The target is a CsbD family protein from Mycolicibacterium.

Target sequence: MSVTSGPINLVKSVLDLGVGVVKQILGVVLGNEKLEEQGKAQQDKAEAEKDVAKKEAEAEAARAEAKTQEARQKAAEKS

Starting minibinder: SSASAEDIAKKILSYVEELQDKADKLKNGDDDDDDDDDTRRALKKEIIKLAKRILSILDGNDDVGDAIDAIKNS

Computed backbone of the complex, before any changes:
Amino acid sequence: MSVTSGPINLVKSVLDLGVGVVKQILGVVLGNEKLEEQGKAQQDKAEAEKDVAKKEAEAEAARAEAKTQEARQKAAEKS
Amino acid sequence: SSASAEDIAKKILSYVEELQDKADKLKNGDDDDDDDDDTRRALKKEIIKLAKRILSILDGNDDVGDAIDAIKNS
């Protein structure tokens, strides 16, 4: 079974964002400026990756919708 | 079902939101601006404990193991 990468990439993006938030918060709490900046950079990267994964998931849904409309069209042609 | 990776991500996001709320409370000092050091120290410990729990869920779950591998390889 072919598994599309869109939903899996979205999960990975959410987890990557979560790690970035955790790093940023730990950096602030521990007074570690480098960890704080690493966490913020990871959040920015993860946000961009989330946008990509979201667009991929939307494309997959649009592809499924197009298949639904194709089936409706073919059913109408046979009627 | 493979849907457990999505469920884990939702759970992580929920814990991350809770962690962020606690960090905002510490930063803003809502109830605690004029509180003693013990109150701030307890809140910091709660934040660290929750952060460790989030990382433990990421590390100790089979579905999360694949996500961790992707993070390590990126």
């Amino acid at each position: 079974m072919s598994v599309t990468s869109g939903p899996i990439n979205l999960v990975k993006s959410v987890l990557d964002l979560g790690v970035g938030v955790v790093k940023q918060i730990l950096g602030v709490v521990l007074g570690n400026e480098k960890l704080e900046e690493q966490g913020k950079a990871q959040q920015d990267k993860a946000e961009a990756e989330k946008d990509v994964a979201k667009k991929e998931a939307e494309a997959e849904a649009a592809r499924a919708e197009a298949k639904t409309q194709e089936a409706r069209q073919k059913a109408a042609e046979k009627s | 079902s493979s849907a457990s990776a999505e469920d884990i991500a939702k759970k992580i996001l929920s814990y991350v939101e809770e962690l962020q709320d606690k960090a905002d409370k510490l930063k803003n000092g809502d109830d605690d601006d004029d509180d003693d050091d013990d109150t701030r120290r307890a809140l910091k410990k709660e934040i660290i404990k929750l952060a460790k729990r989030i990382l433990s869920i990421l590390d100790g779950n089979d579905d999360v193991g694949d996500a961790i591998d992707a993070i390590k390889n990126s």

None of these binders has been made or tested, so all structures and binding effects are predictions.

The first variant, Lys44→Gly in the binder's second helix, is predicted to bind worse than the starting design, which serves as the reference until something outperforms it. Neither can be placed reliably on the target, so there are no contacts to explain the difference. Glycine generally destabilizes helices, which may be the cost here.

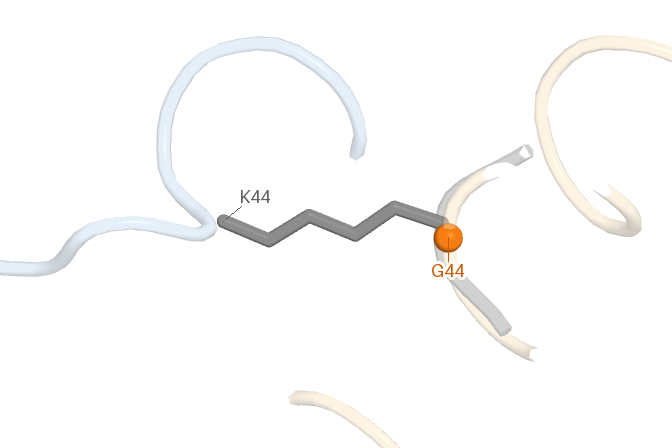
Lys44→Gly with the designs superimposed and no target residue near enough to draw; close-ups show the old side chain in gray, the new one in orange and target residues in blue. In every panel, a dashed line is a polar contact in that particular model; the text counts only contacts that most of the models share.

Glu6→Tyr/Ile54→Phe puts aromatic rings into the first and second helices, and is predicted to diminish binding. The binding mode remains uncertain. Either ring could be too bulky for its surroundings, but the two effects cannot be separated.

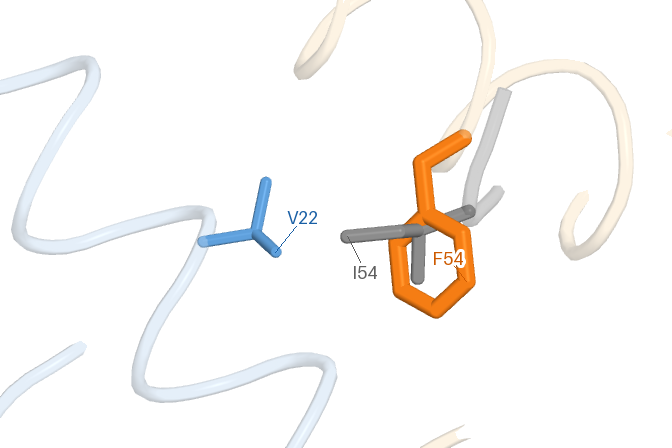
Ile54→Phe on the binder, beside target Val22.

With Ile54→His alone, the predicted effect is also negative, again without a dependable placement. Histidine is more polar than isoleucine and, like phenylalanine, flat. A preference for an aliphatic side chain at this point in the second helix would fit both variants, though no contacts establish it.

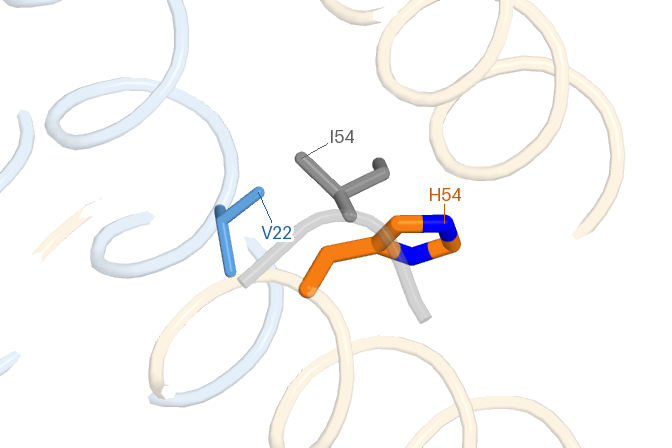
Ile54→His on the binder, beside target Val22.

Leu19→Trp/Ala70→Trp, in the first and third helices, is predicted to be damaging. There is still no trustworthy interface to inspect. Two tryptophans add a great deal of volume to a small helical protein, so crowding is a reasonable guess.

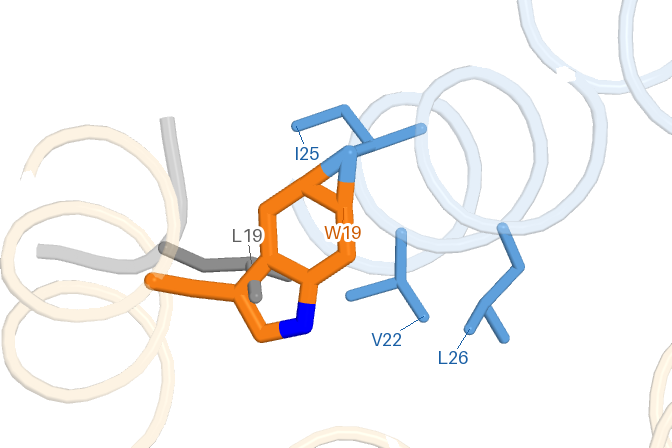
The binder's Leu19→Trp, with target Val22, Ile25 and Leu26.

Gln20→Arg/Asp30→Ala, both in the first helix, leaves predicted binding about the same. The pair makes a very acidic binder somewhat less negative, but that shift does not settle it onto the target. The starting design remains the reference.

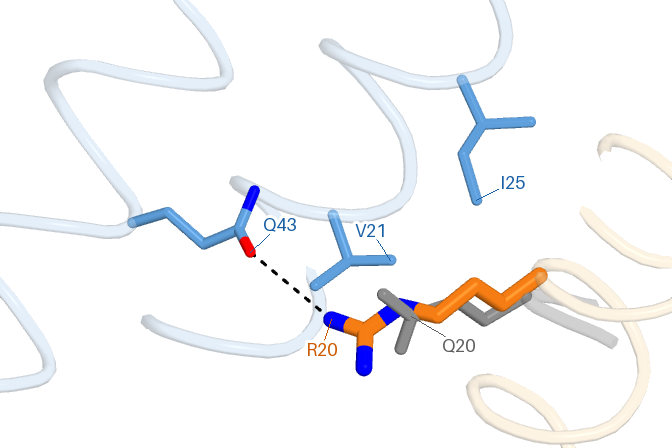
The binder's Gln20→Arg, with target Val21, Ile25 and Gln43.

Ala51→Arg/Leu58→Glu is predicted to bind worse. Both replacements exchange a nonpolar residue of the second helix for a charged one, which could spoil a face needed for folding or binding. With the placement unresolved, this is only an inference from the chemistry.

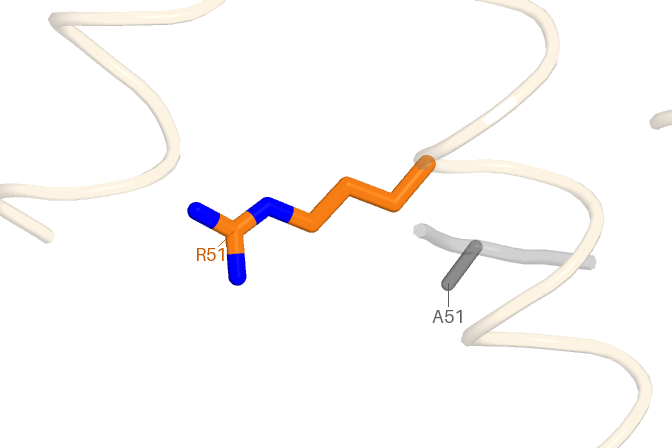
Ala51→Arg with the designs superimposed and no target residue within drawing distance.

Ser74→His, at the binder's C-terminus, is predicted to boost binding. For the first time the binder takes up a well-defined position, with His74 resting against target Leu30. An imidazole ring offers a leucine more surface than serine does, and may help anchor the end of the chain, although one contact hardly explains the whole change. This variant becomes the reference.

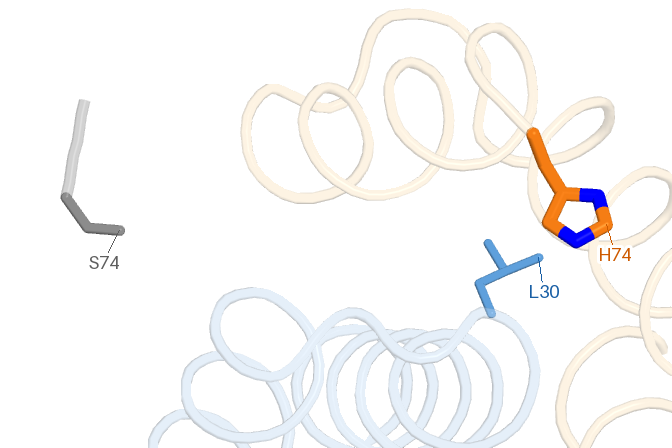
Ser74→His next to target Leu30, with the earlier binder overlaid on the variant.

For Leu19→Val/Ala67→Leu, the predicted effect is negative. In the reference, Leu19 of the binder's first helix lies against target Val22 and Ile25, while Ala67 of its third helix just grazes target Lys23, Leu26 and Leu35. The variant loses its defined placement. Valine has less reach and suits helices less well, and leucine may be too large for position 67, so either could be responsible.

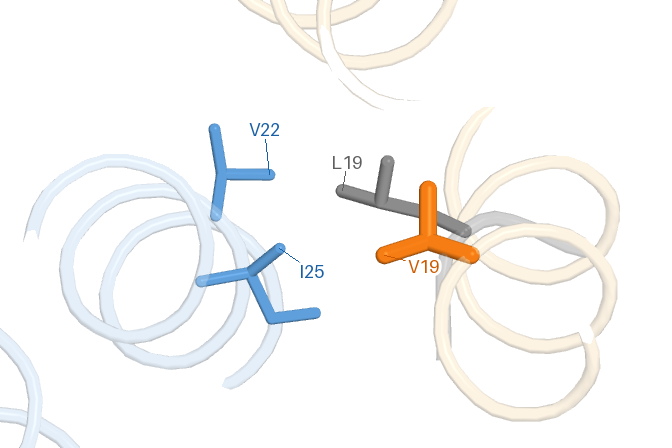
Leu19→Val near target Val22 and Ile25, with the variant overlaid on the reference.

Ile12→Asn/Leu13→Lys, in the first helix, is predicted to be tolerated, with no appreciable change in binding. Binder Asn12 meets target Leu15 as the isoleucine does, whereas Lys13 gives up the leucine's contact with target Val14. Elsewhere, binder Asp63 gains a hydrogen bond to target Gln42. The gain and loss may cancel, or these two hydrophobic side chains may contribute little. Neither replacement is kept.

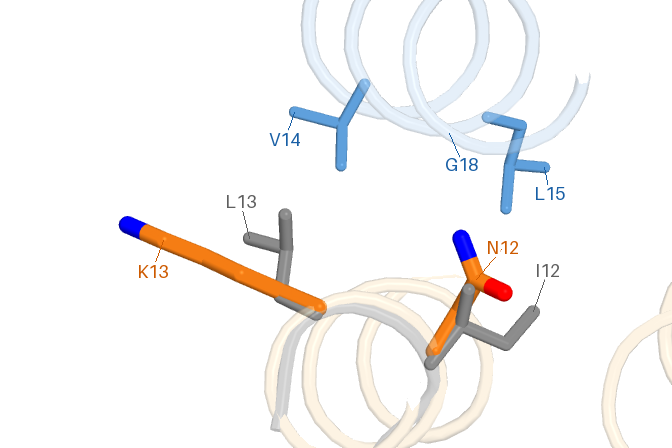
Ile12→Asn/Leu13→Lys, with target Val14, Leu15 and Gly18.

Leu13→Glu/Asn61→Tyr is predicted to be advantageous. Asn61, in the loop between the binder's second and third helices, has no consistent partner on the target. Tyr61 lies against target Leu15, Asp16 and Val19, and forms hydrogen bonds to Asp16 and the backbone of target Lys12. Tyrosine suits such a mixed patch, with a ring to cover nonpolar atoms and a hydroxyl for polar ones.

Binder Asp63 also loses an unfavorable approach to the similarly charged target Asp16, along with its packing against target Gln42. Position 13 no longer holds a steady contact with target Val14. Tyrosine therefore looks like the main contributor, but it is never tried alone. Both replacements enter the reference.

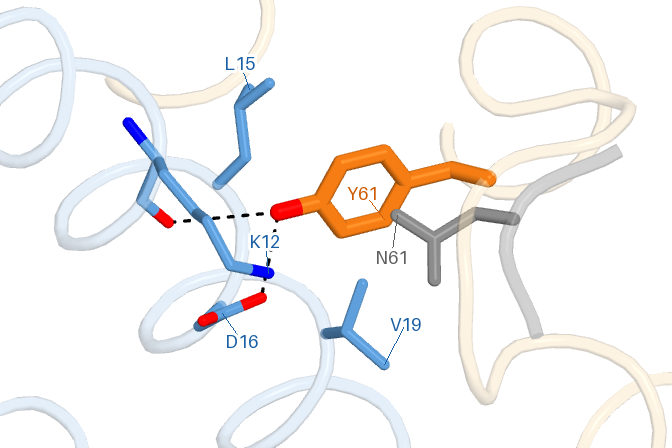
The binder's Asn61→Tyr, with target Lys12, Leu15, Asp16 and Val19.

Ala67→Val, in the third helix, is predicted to diminish binding. Where alanine only brushes target Lys23, Leu26 and Leu35, valine presses against Lys23. Binder Asp63 trades a backbone hydrogen bond to that lysine for a salt bridge, and binder Val64 loses contact with target Val19. The extra bulk may displace neighboring packing, and valine is also a poorer helix former. Together with the earlier variant containing leucine here, this suggests that position 67 is best left small, even when a larger residue adds a contact.

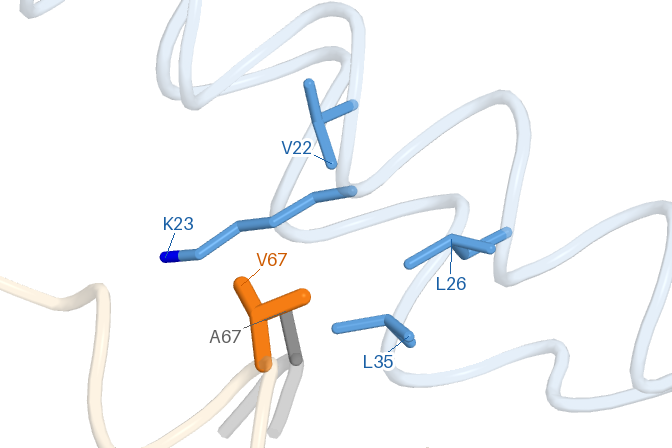
The binder's Ala67→Val, with target Val22, Lys23, Leu26 and Leu35.

The variant Glu13→Ile/Ile47→His is predicted to bind far worse. In the reference, binder Glu13 has no persistent target contact, while Ile47 in the second helix sits against target Val29. After the change, the binder cannot be placed reliably. Since position 13 accommodates leucine, lysine and glutamate in other designs, the likelier cause is polar histidine disrupting the aliphatic contact with Val29, though the pair does not prove it.

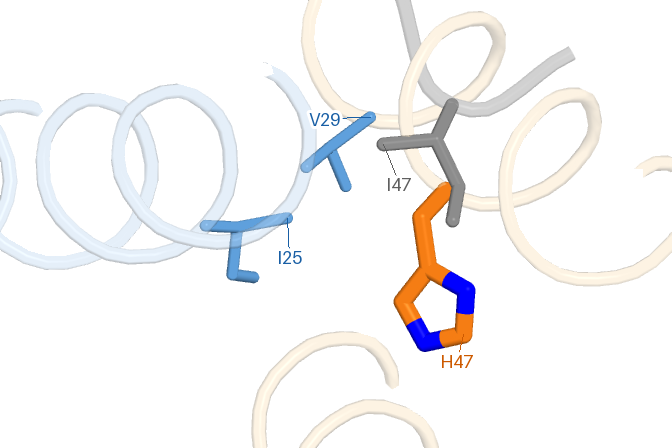
The binder's Ile47→His, with target Ile25 and Val29.

Asp63→Gly, in the loop before the third helix, has a positive predicted effect. The aspartate makes a backbone hydrogen bond to target Lys23, whereas glycine only skims target Val19, Lys23 and Gln42, so direct contacts do not account for the gain. Glycine may let the loop turn more comfortably, or it may help to remove a negative charge from the neighborhood of target Asp16. Gly63 is carried forward.

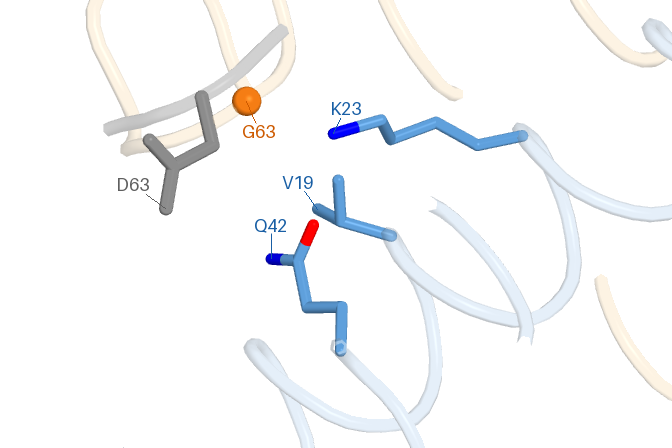
The binder's Asp63→Gly, with target Val19, Lys23 and Gln42.

Asp62→Gln/Ile71→Ser is predicted to be severely damaging. In the reference, loop residue Asp62 makes a backbone hydrogen bond to target Gln42, and Ile71 in the third helix nestles against target Leu26. The variant has no clear binding mode. Serine is too small and polar to reproduce isoleucine's packing, which is a plausible explanation, but losing the aspartate could also alter the loop.

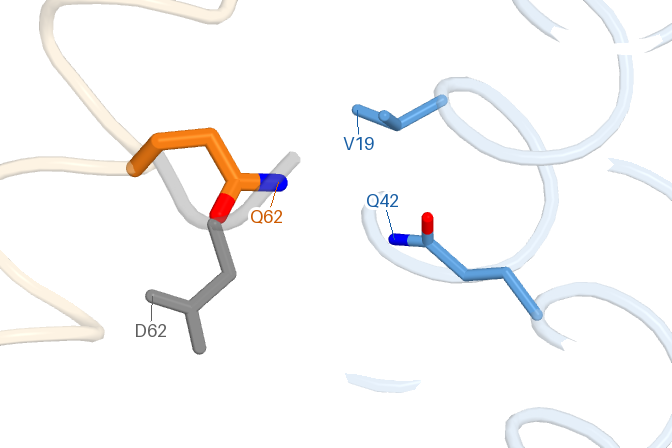
Asp62→Gln near target Val19 and Gln42, with the variant overlaid on the reference.

Gly65→Gln/Asp66→Glu, near the start of the third helix, is predicted to bind better. Neither residue at position 65 engages the target steadily. Asp66 lightly touches target Lys23, Leu35 and Gln38, and Glu66 keeps only the glancing contacts with Leu35 and Gln38. Farther away, binder Ala70 gains packing against target Leu35, while binder Ala9 loses target Val11, and binder Ile12 and Leu58 lose target Leu15.

These shifts offer no obvious explanation. Glutamine and glutamate both favor helices more than the residues they replace, so a steadier third helix may be the benefit. The pair is adopted into the reference.

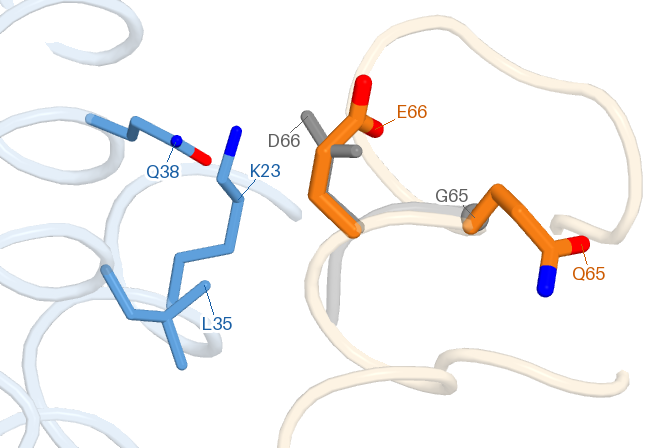
Gly65→Gln/Asp66→Glu, with target Lys23, Leu35 and Gln38.

Leu26→Ala/Ala51→Arg, in the binder's first and second helices, is predicted to diminish binding sharply. In the reference, the binder's Leu26 has only marginal contact with target Val29, while its Ala51 sits directly against the target's Leu26. The variant no longer docks in a defined way. A long, charged arginine probably cannot fit that close, nonpolar contact. Both variants containing Arg51 fare worse, which supports the idea, although each includes a second replacement.

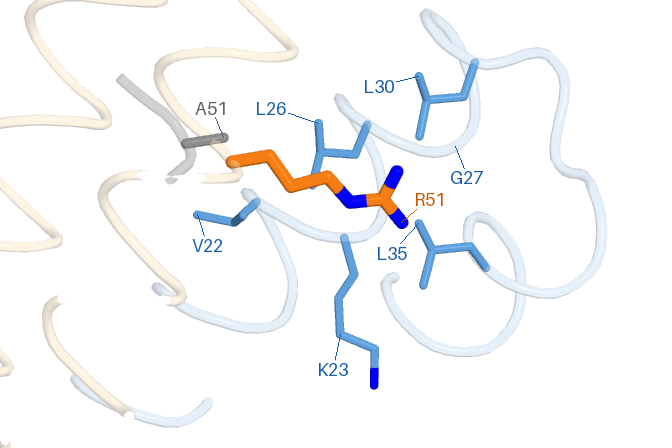
Ala51→Arg with target Val22, Lys23, Leu26, Gly27, Leu30 and Leu35, the variant overlaid on the reference.

The best design overall combines Leu13→Glu/Asn61→Tyr/Asp63→Gly/Gly65→Gln/Asp66→Glu/Ser74→His. It is predicted to bind far better than the starting design, and its interface is modelled with confidence.

Final sequence: SSASAEDIAKKIESYVEELQDKADKLKNGDDDDDDDDDTRRALKKEIIKLAKRILSILDGYDGVQEAIDAIKNH

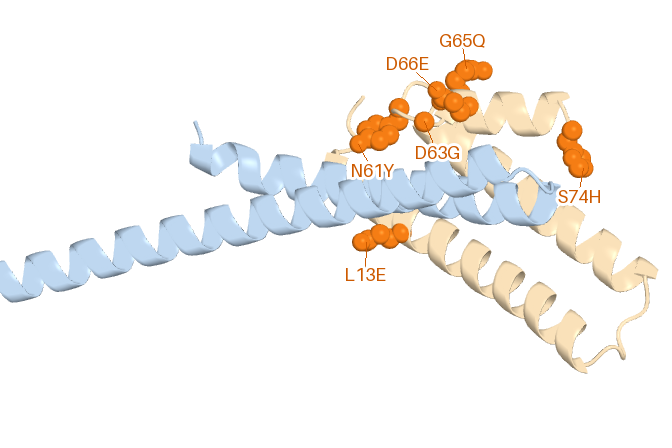
The whole final complex, with the target in pale blue, the binder in pale orange and side chains that differ from the start as orange spheres.

For this target, the predictions favor a largely aliphatic binder surface covering the hydrophobic stretch from target Val11 to Leu35. In the binder's first helix, Ala5 and Glu6 meet target Val11, and Ala9 and Glu13 meet target Val14 in the final model, although position 13 appears permissive. Binder Val16, Leu19, Gln20 and Ala23 then cover target Gly18, Val21, Val22 and Ile25. From the second helix, Lys44, Ile47 and Ile48 gather around target Val29, and Ile54 and Leu55 meet target Val22. Binder Ala51 and Ile71 share target Leu26, while binder Val64 and Ala70 contact target Val19 and Leu35, respectively.

On that binder surface, the predictions favor keeping sizeable aliphatic side chains at 19, 47, 54 and 71 and alanine at 51 and 67, with the caution that much of the evidence comes from paired replacements. At the edges, they favor histidine at 74 against target Leu30, and tyrosine at 61 to pack against target Leu15 and hydrogen-bond to Asp16. Binder Asp62 also seems worth keeping: despite lying near target Asp16, it makes a backbone hydrogen bond to target Gln42 and a salt bridge with target Lys45. Glycine is preferred in the loop at 63, followed by good helix formers at 65 and 66. The changes to avoid are polar or charged groups in place of the central aliphatic residues, extra bulk where an alanine already reaches the target, and new glycines within the helices.